# Designing a minibinder for putative pterin-4-alpha-carbinolamine dehydratase

The target is putative pterin-4-alpha-carbinolamine dehydratase.

Target sequence: MSTQDVLDKQQISEYLKDLPHWREVPGAISAVYQSTTAAQSIELLSEIAAAAELDQHHPDVDWRYNKIFVTTTSHDAGGRVTTRDIALAAKISERAEALGISAQPELIGVVEIAIDTADRKAIGAQWAAGLGYKEASDGSLVDPNHRLPSIWFQETSTPNPNRLHVDFWVPHSASGAVLDALKGAGAELDGESAPSFTVATDSQGNRFCVCTEQDR

Starting binder sequence: GNTVTAERDGDEYVVTVTLEDEDEDDVQTEVLRVRPGEEAVAEVELKSGKARLLVFIVTVDGRRRLVVIIRYRSKKDGKVYTKVETVPLDDDDQ

A model of the two together, with the target as the first chain:
Amino acid sequence: MSTQDVLDKQQISEYLKDLPHWREVPGAISAVYQSTTAAQSIELLSEIAAAAELDQHHPDVDWRYNKIFVTTTSHDAGGRVTTRDIALAAKISERAEALGISAQPELIGVVEIAIDTADRKAIGAQWAAGLGYKEASDGSLVDPNHRLPSIWFQETSTPNPNRLHVDFWVPHSASGAVLDALKGAGAELDGESAPSFTVATDSQGNRFCVCTEQDR
Amino acid sequence: GNTVTAERDGDEYVVTVTLEDEDEDDVQTEVLRVRPGEEAVAEVELKSGKARLLVFIVTVDGRRRLVVIIRYRSKKDGKVYTKVETVPLDDDDQ
């Protein structure tokens, strides 16, 4: 498998200017389509399957009521975005447009769980065993079926008393709305690392990080 | 309709994209050059609107394909339409 097609962050951003339905999430690109009927949903699913067979490249698809969530990544390139993902996303975009199906990119989001630890090797195997997860090359734990949130370990000698926190990855274009909602609900925001991430702390000291792919 | 052809020229492909709007009797042709690992972009003015071309190469199982994403914005209603053209880059018919 060639890795020459692997795209860096800047290249992905440039390609996505021509794919307005799609947004970058960690290691992948995603879209959300909203249909008006179940029949329309099935039509889009059939078109996605046809595009995948023509391109010999297949996405992850999750049909929930009137929404179809589509994510594509190149697993043979270590779970990174390649030009194959761009080409597939373009075909899916074309077919969704032909069916008159609306894209809802503001609904794209990925949850990850972070664990503060002074020694990730002391606990990583326990989490992997309990969840049936595999260790990725960067030391994070991932669902081999690509459905459940990944776990990553934040090594620190000064762990937060609330050792776990949630990372919520959203498109940069949607991050303002999420931050406004958090602030409006009373969370304290620390934007020192924005736009990469903003730390929200609830009234009891639990952390919720709003993350984007920008400045990474 | 749209026509895309590609011819190999050393380490590049010379890509000819012809956009045809039969309703307006309008045919525009662009020529771009692209290498594997690179992309090429052009904008094409049509009587009915403006098209942006994004051209790149995809490799699947050792076989190369040219991909052209055509994003057309209509002057009539401002709507954007996406069309994708794919051309095999096997040596047999280049």

Every structure here is computed, and every binding outcome is drawn from those models rather than measured.

## Strands 6 and 7

Problem 1. What happens when the binder takes Arg71→Lys on strand 6 together with Val84→Asn on strand 7?

Solution. Predicted affinity falls sharply. In the parent, the best design so far, Arg71 rests against target Asp18 and Pro20, and Val84 against target Ala90, Lys91 and Glu94. The variant cannot be placed reliably. Polar asparagine may suit that helix surface poorly, but the two substitutions cannot be judged separately.

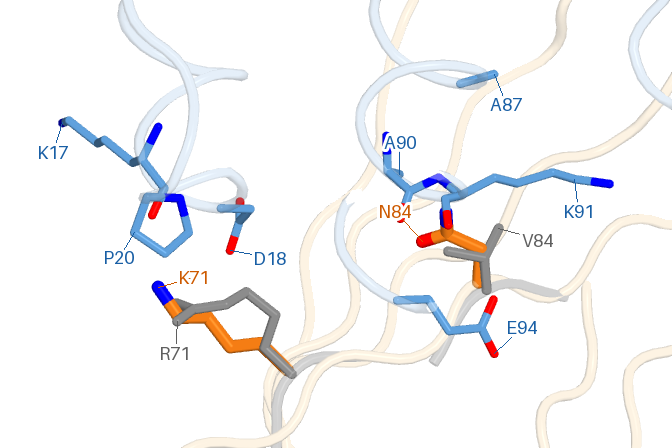
Val84→Asn and Arg71→Lys are overlaid on the parent's pose near target Asp18, Pro20, Ala90 and Glu94, with old side chains gray, new ones orange and target residues blue. These views use one predicted model apiece and draw its polar contacts as dashes; some don't hold up in repeat predictions, and the text doesn't count them.

Problem 2. How does Arg65→Leu, on binder strand 6, affect the interface?

Solution. The modelled interface deteriorates. Arginine hydrogen-bonds to the backbone of target Leu54 and Asp55, while leucine finds no lasting partner, probably because its hydrocarbon side chain cannot donate hydrogen bonds.

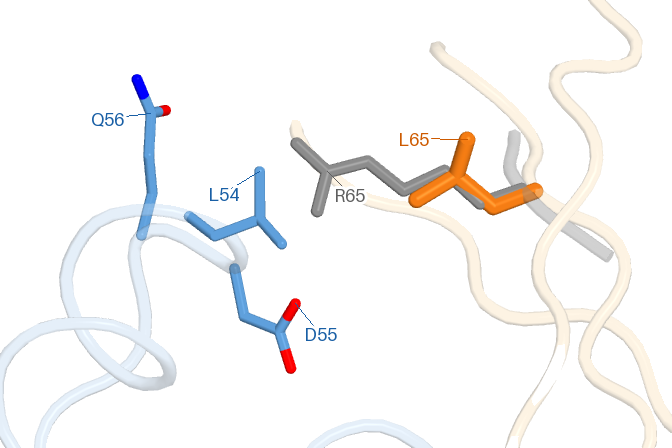
Arg65→Leu is shown beside target Leu54, Asp55 and Gln56.

Problem 3. What follows from Arg71→Tyr on the same strand?

Solution. This variant is a much poorer predicted binder. It docks differently, with tyrosine hydrogen-bonding to target Asp55 and Lys91, whereas arginine lies against target Asp18 and Pro20. The new bonds belong to another pose and apparently do not compensate for leaving the original one.

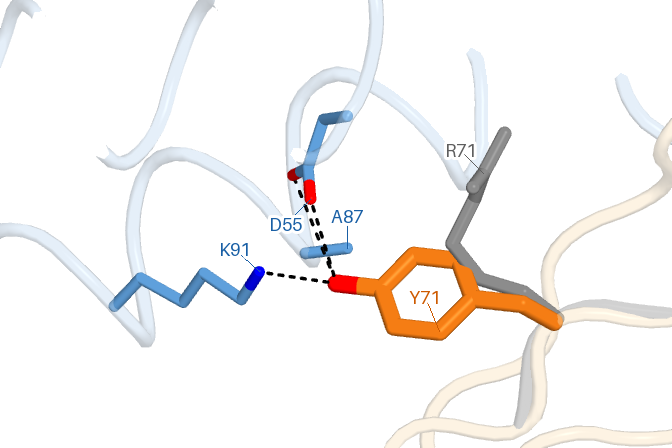
Arg71→Tyr appears near target Asp55, Ala87 and Lys91, with the parent overlaid on the new pose.

## Strand 5 and the target helices

Problem 4. This step pairs Glu24→Asp in a binder loop with Phe56→Ala on strand 5. How does it fare?

Solution. Predicted binding is greatly reduced, and no dependable pose emerges. Binder Phe56 spans two target helices, touching Tyr15 on one and Thr83, Ile86 and Ala87 on the other. Since binder Glu24 has no stable contact, losing the ring is the likelier cause, though this step does not isolate it.

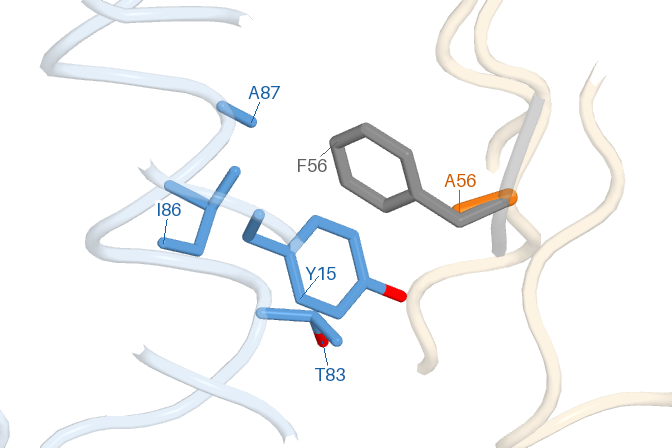
Phe56→Ala is overlaid on the parent's pose among target Tyr15, Thr83, Ile86 and Ala87.

Problem 5. What does Leu54→Tyr do on binder strand 5?

Solution. It is predicted to be very harmful. Leucine sits against target Tyr15 and Asp18; with tyrosine, the binder's placement becomes uncertain. The larger, rigid ring may not fit so close to the helix.

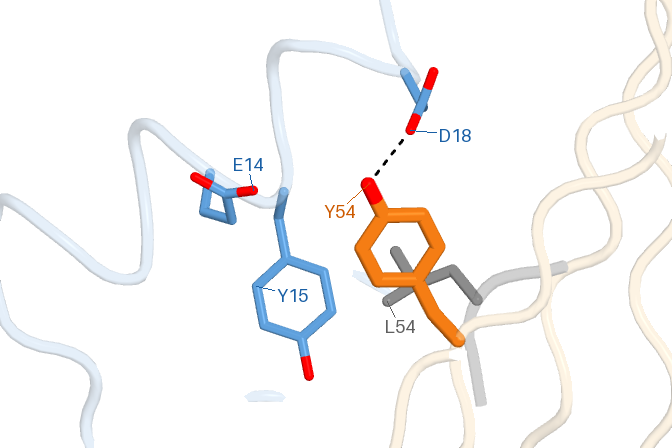
Leu54→Tyr is shown with target Glu14, Tyr15 and Asp18.

Problem 6. What does Leu54→Ala do at that position?

Solution. The modelled interface improves, and this variant becomes the parent. Alanine only grazes target Asp18 and gives up leucine's contact with target Tyr15, while binder Glu39 now lies near the like-charged Asp18. These contacts do not explain the gain, although the alanine and tyrosine results together suggest limited room.

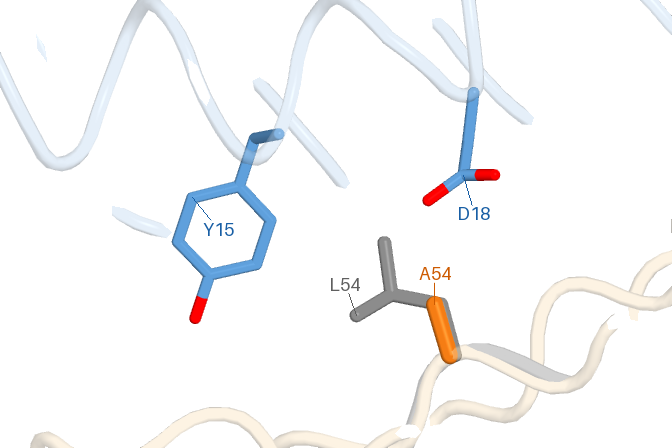
Leu54→Ala is shown with target Tyr15 and Asp18.

## Strand 7 and a binder loop

Problem 7. How does the binder respond to Thr82→Leu on strand 7?

Solution. Predicted affinity falls. Threonine touches target Glu94 and hydrogen-bonds to target Glu97 through both backbone and side chain. Leucine keeps the backbone bond and leans on target Ser93. Elsewhere, binder Arg65 gains a salt bridge to target Asp55, but binder Val67 and Arg71 lose packing against target Ala87 and Pro20, respectively. The missing hydroxyl plausibly contributes to the decline.

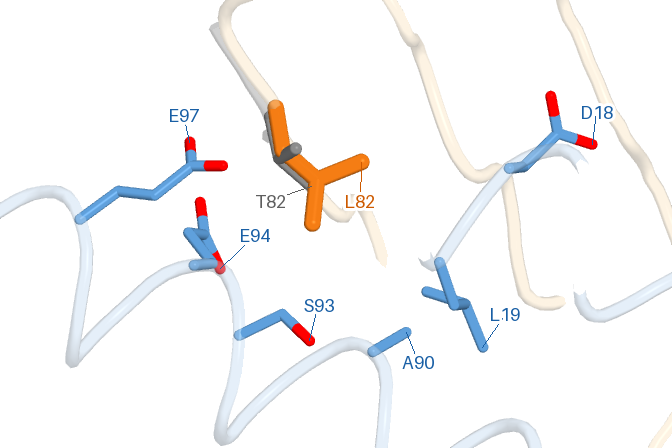
Thr82→Leu appears beside target Ser93, Glu94 and Glu97.

Problem 8. What is the effect of Glu38→Arg in a binder loop?

Solution. Predicted binding is essentially unchanged, and the parent stays. Glutamate merely brushes target Tyr15, and arginine makes no persistent contact, so the charge reversal probably lies too far out to matter.

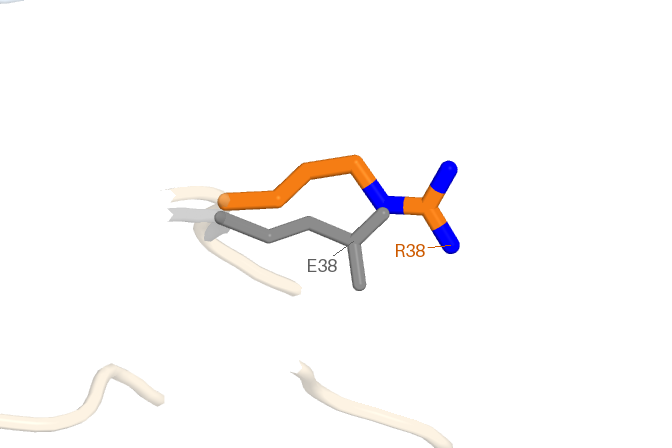
Glu38→Arg is shown with no target residue near enough to draw.

## Across strands 5 and 7

Problem 9. What comes of Phe56→Ile on binder strand 5?

Solution. The modelled interface deteriorates badly. Isoleucine still reaches target Tyr15 and Ile86 but loses target Thr83 and Ala87. Being hydrophobic seems insufficient here: a short, branched side chain covers less surface than a flat ring.

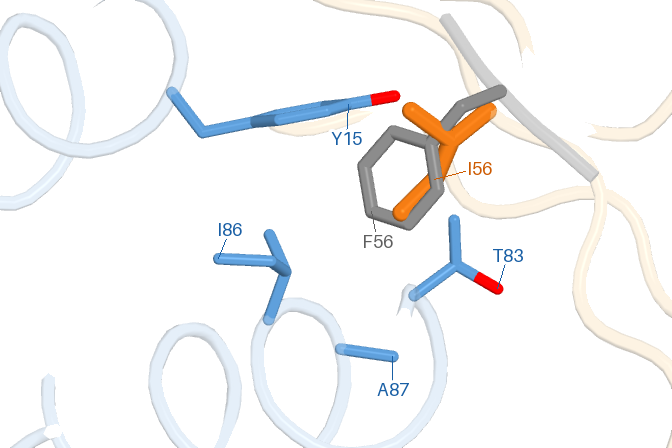
Phe56→Ile sits among target Tyr15, Thr83, Ile86 and Ala87.

Problem 10. How does Lys83→Arg, on binder strand 7, compare with the parent?

Solution. It is predicted to be harmless, but offers no clear gain and is not kept. Both side chains are positive, and both only skim target Glu94. Side chains alternate faces along a strand, so this one likely points away from the interface.

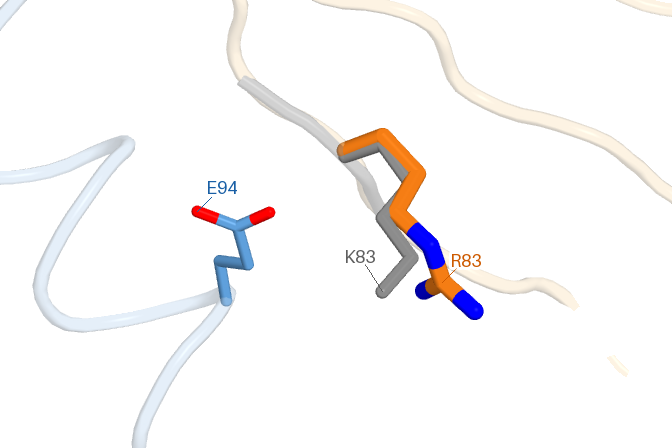
Lys83→Arg is shown near target Glu94.

Problem 11. What happens with Phe56→Asp on binder strand 5?

Solution. Predicted affinity falls steeply, leaving no trustworthy pose. Aspartate is small and charged. It probably cannot replace the ring's packing between the target helices, and burying it would mean stripping away tightly held water.

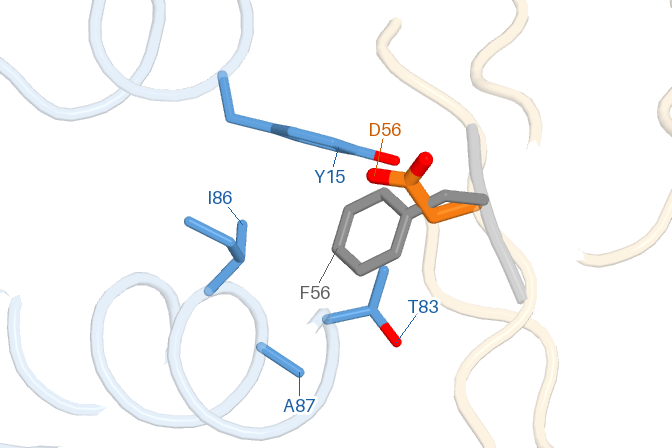
Phe56→Asp is overlaid on the parent's pose beside target Tyr15, Thr83, Ile86 and Ala87.

Problem 12. How does Arg52→Leu fare on the same strand?

Solution. The result is a far poorer predicted binder. Arginine lies against target Asp18 and forms a salt bridge with it, whereas the leucine variant has no reliable docking position. Shorter and uncharged, leucine cannot supply what appears to be an anchoring ion pair.

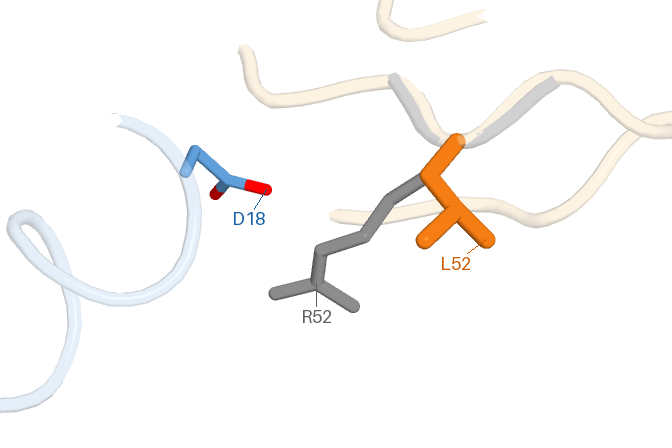
Arg52→Leu is overlaid on the parent's pose next to target Asp18.

Problem 13. What follows from Thr86→Glu on binder strand 7?

Solution. Predicted binding is improved, and Glu86 joins Ala54 in the parent. Threonine hardly reaches target Lys91; the longer glutamate packs against it and forms a salt bridge, apparently outweighing its closeness to negative target Asp55. Binder Arg65 also trades its packing and hydrogen bonds to the target backbone for a salt bridge with Asp55, though it nears the positive Lys91. Binder Ala54 settles against target Asp18.

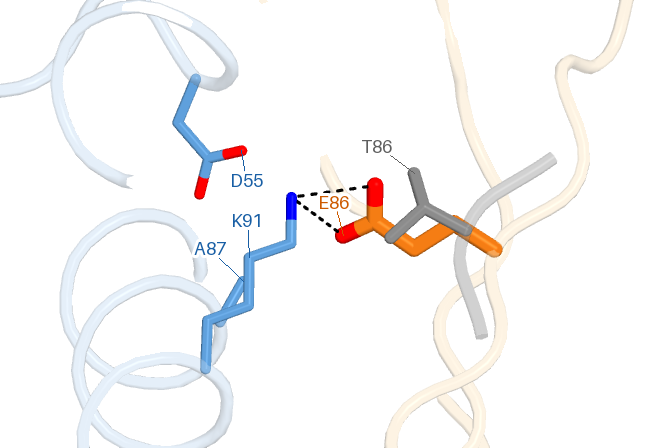
Thr86→Glu appears with target Asp55, Ala87 and Lys91.

## Strand 5 and nearby loops

Problem 14. What do Ile57→Phe and Val60→Ile do together on binder strand 5?

Solution. Predicted binding is reduced. Phe57 makes a backbone hydrogen bond to target Thr83, where isoleucine has only a glancing contact, and position 60 shifts from target Arg84 to target Asp55 and Gln56. Meanwhile, binder Ala54 loses its packing against target Asp18, as do binder Thr82 and Val84 against target Glu94. Those losses may outweigh the gains, but neither substitution can be singled out.

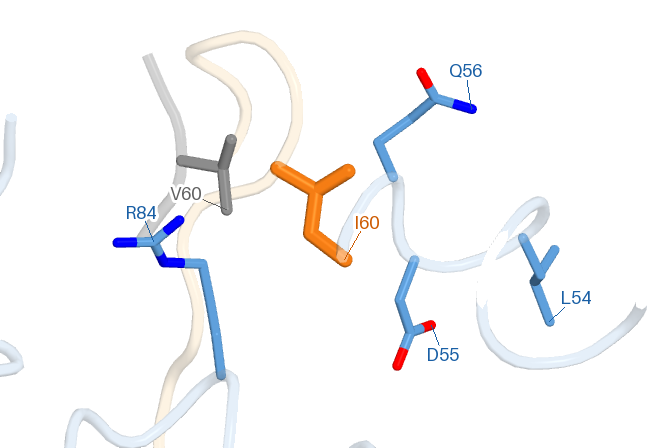
Val60→Ile is shown with target Leu54, Asp55, Gln56 and Arg84.

Problem 15. This step combines Glu39→His in a binder loop with Val60→Asn on strand 5. What is the result?

Solution. Predicted affinity rises, and both substitutions pass into the parent. Glu39 touches target Tyr15 but sits near the acidic target Glu14 and Asp18; histidine removes that like-charge pairing and packs against both Glu14 and Tyr15. Asn60 retains valine's contact with target Arg84 and adds hydrogen bonds to the backbone of target Asp55 and Gln56. Binder Ile57 also regains a backbone bond to target Thr83. Either substitution, or both, could be responsible.

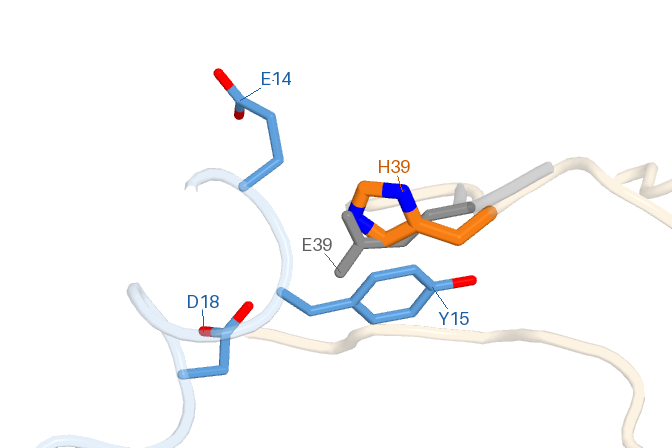
Glu39→His appears beside target Glu14, Tyr15 and Asp18.

Problem 16. How does the binder respond to Phe56→Glu on strand 5?

Solution. The substitution is predicted to be severely harmful. Glutamate keeps contact with target Tyr15, Thr83 and Ile86, and hydrogen-bonds to Tyr15 and the backbone of target Ala87. These bonds probably fail to repay the cost of replacing an aromatic ring with a charge in a largely nonpolar site.

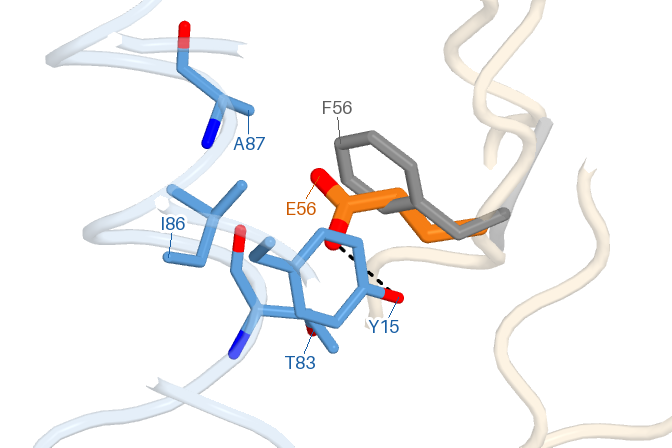
Phe56→Glu sits among target Tyr15, Thr83, Ile86 and Ala87.

Problem 17. What is the effect of Phe56→Trp at that position?

Solution. The modelled interface deteriorates, though less than with the other replacements here. Tryptophan touches the same target residues as phenylalanine. However, binder Ile57 loses its backbone bond to target Thr83, and binder Asn60 its bond to target Gln56, suggesting that the bulkier ring nudges the strand out of place.

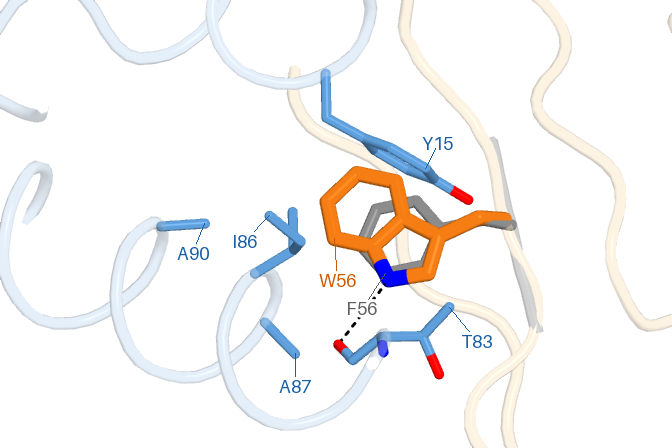
Phe56→Trp is shown with target Tyr15, Thr83, Ile86, Ala87 and Ala90.

## The whole interface

The best design comes from step 15 and carries Glu39→His, Leu54→Ala, Val60→Asn and Thr86→Glu. It is a far better predicted binder than the starting design, and its interface is modelled with confidence.

Final binder sequence: GNTVTAERDGDEYVVTVTLEDEDEDDVQTEVLRVRPGEHAVAEVELKSGKARLAVFIVTNDGRRRLVVIIRYRSKKDGKVYTKVEEVPLDDDDQ

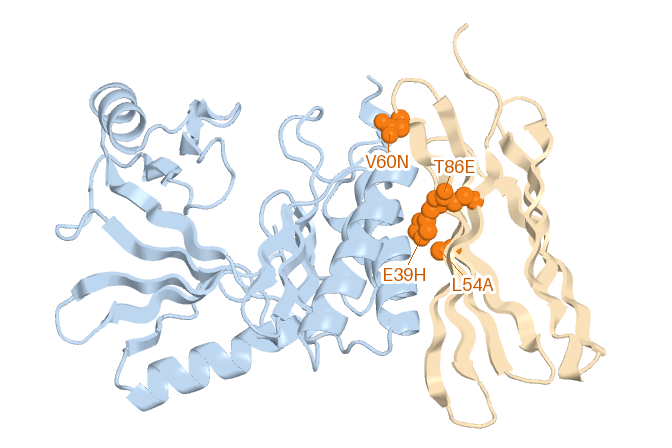
The final complex shows the target in pale blue and the binder in pale orange, with side chains that differ from the start as orange spheres.

The predictions favor phenylalanine at binder position 56, bridging target Tyr15 and the helix bearing Thr83, Ile86 and Ala87. Smaller or acidic replacements do much worse, and even tryptophan falls short. Binder Val58, Val67, Ile69 and Val84 extend the nonpolar packing along that helix, although none is tested alone.

Around target Asp18, the models favor arginine at binder positions 52 and 71 and a small side chain at 54. Leucine at 52 and tyrosine at 54 or 71 are choices to avoid. Histidine at binder position 39, beside the target's acidic residues, and asparagine at 60, facing target backbone, are supported as a pair.

On binder strand 7, the predictions prefer threonine at 82, offering a hydroxyl to target Glu97, and glutamate at 86, pairing with target Lys91. They also favor keeping binder Arg65 near target Asp55, and leucine at either 65 or 82 lowers predicted affinity. Overall, the models reward a closely fitted aromatic centre surrounded by polar side chains matched to the target's charges and backbone.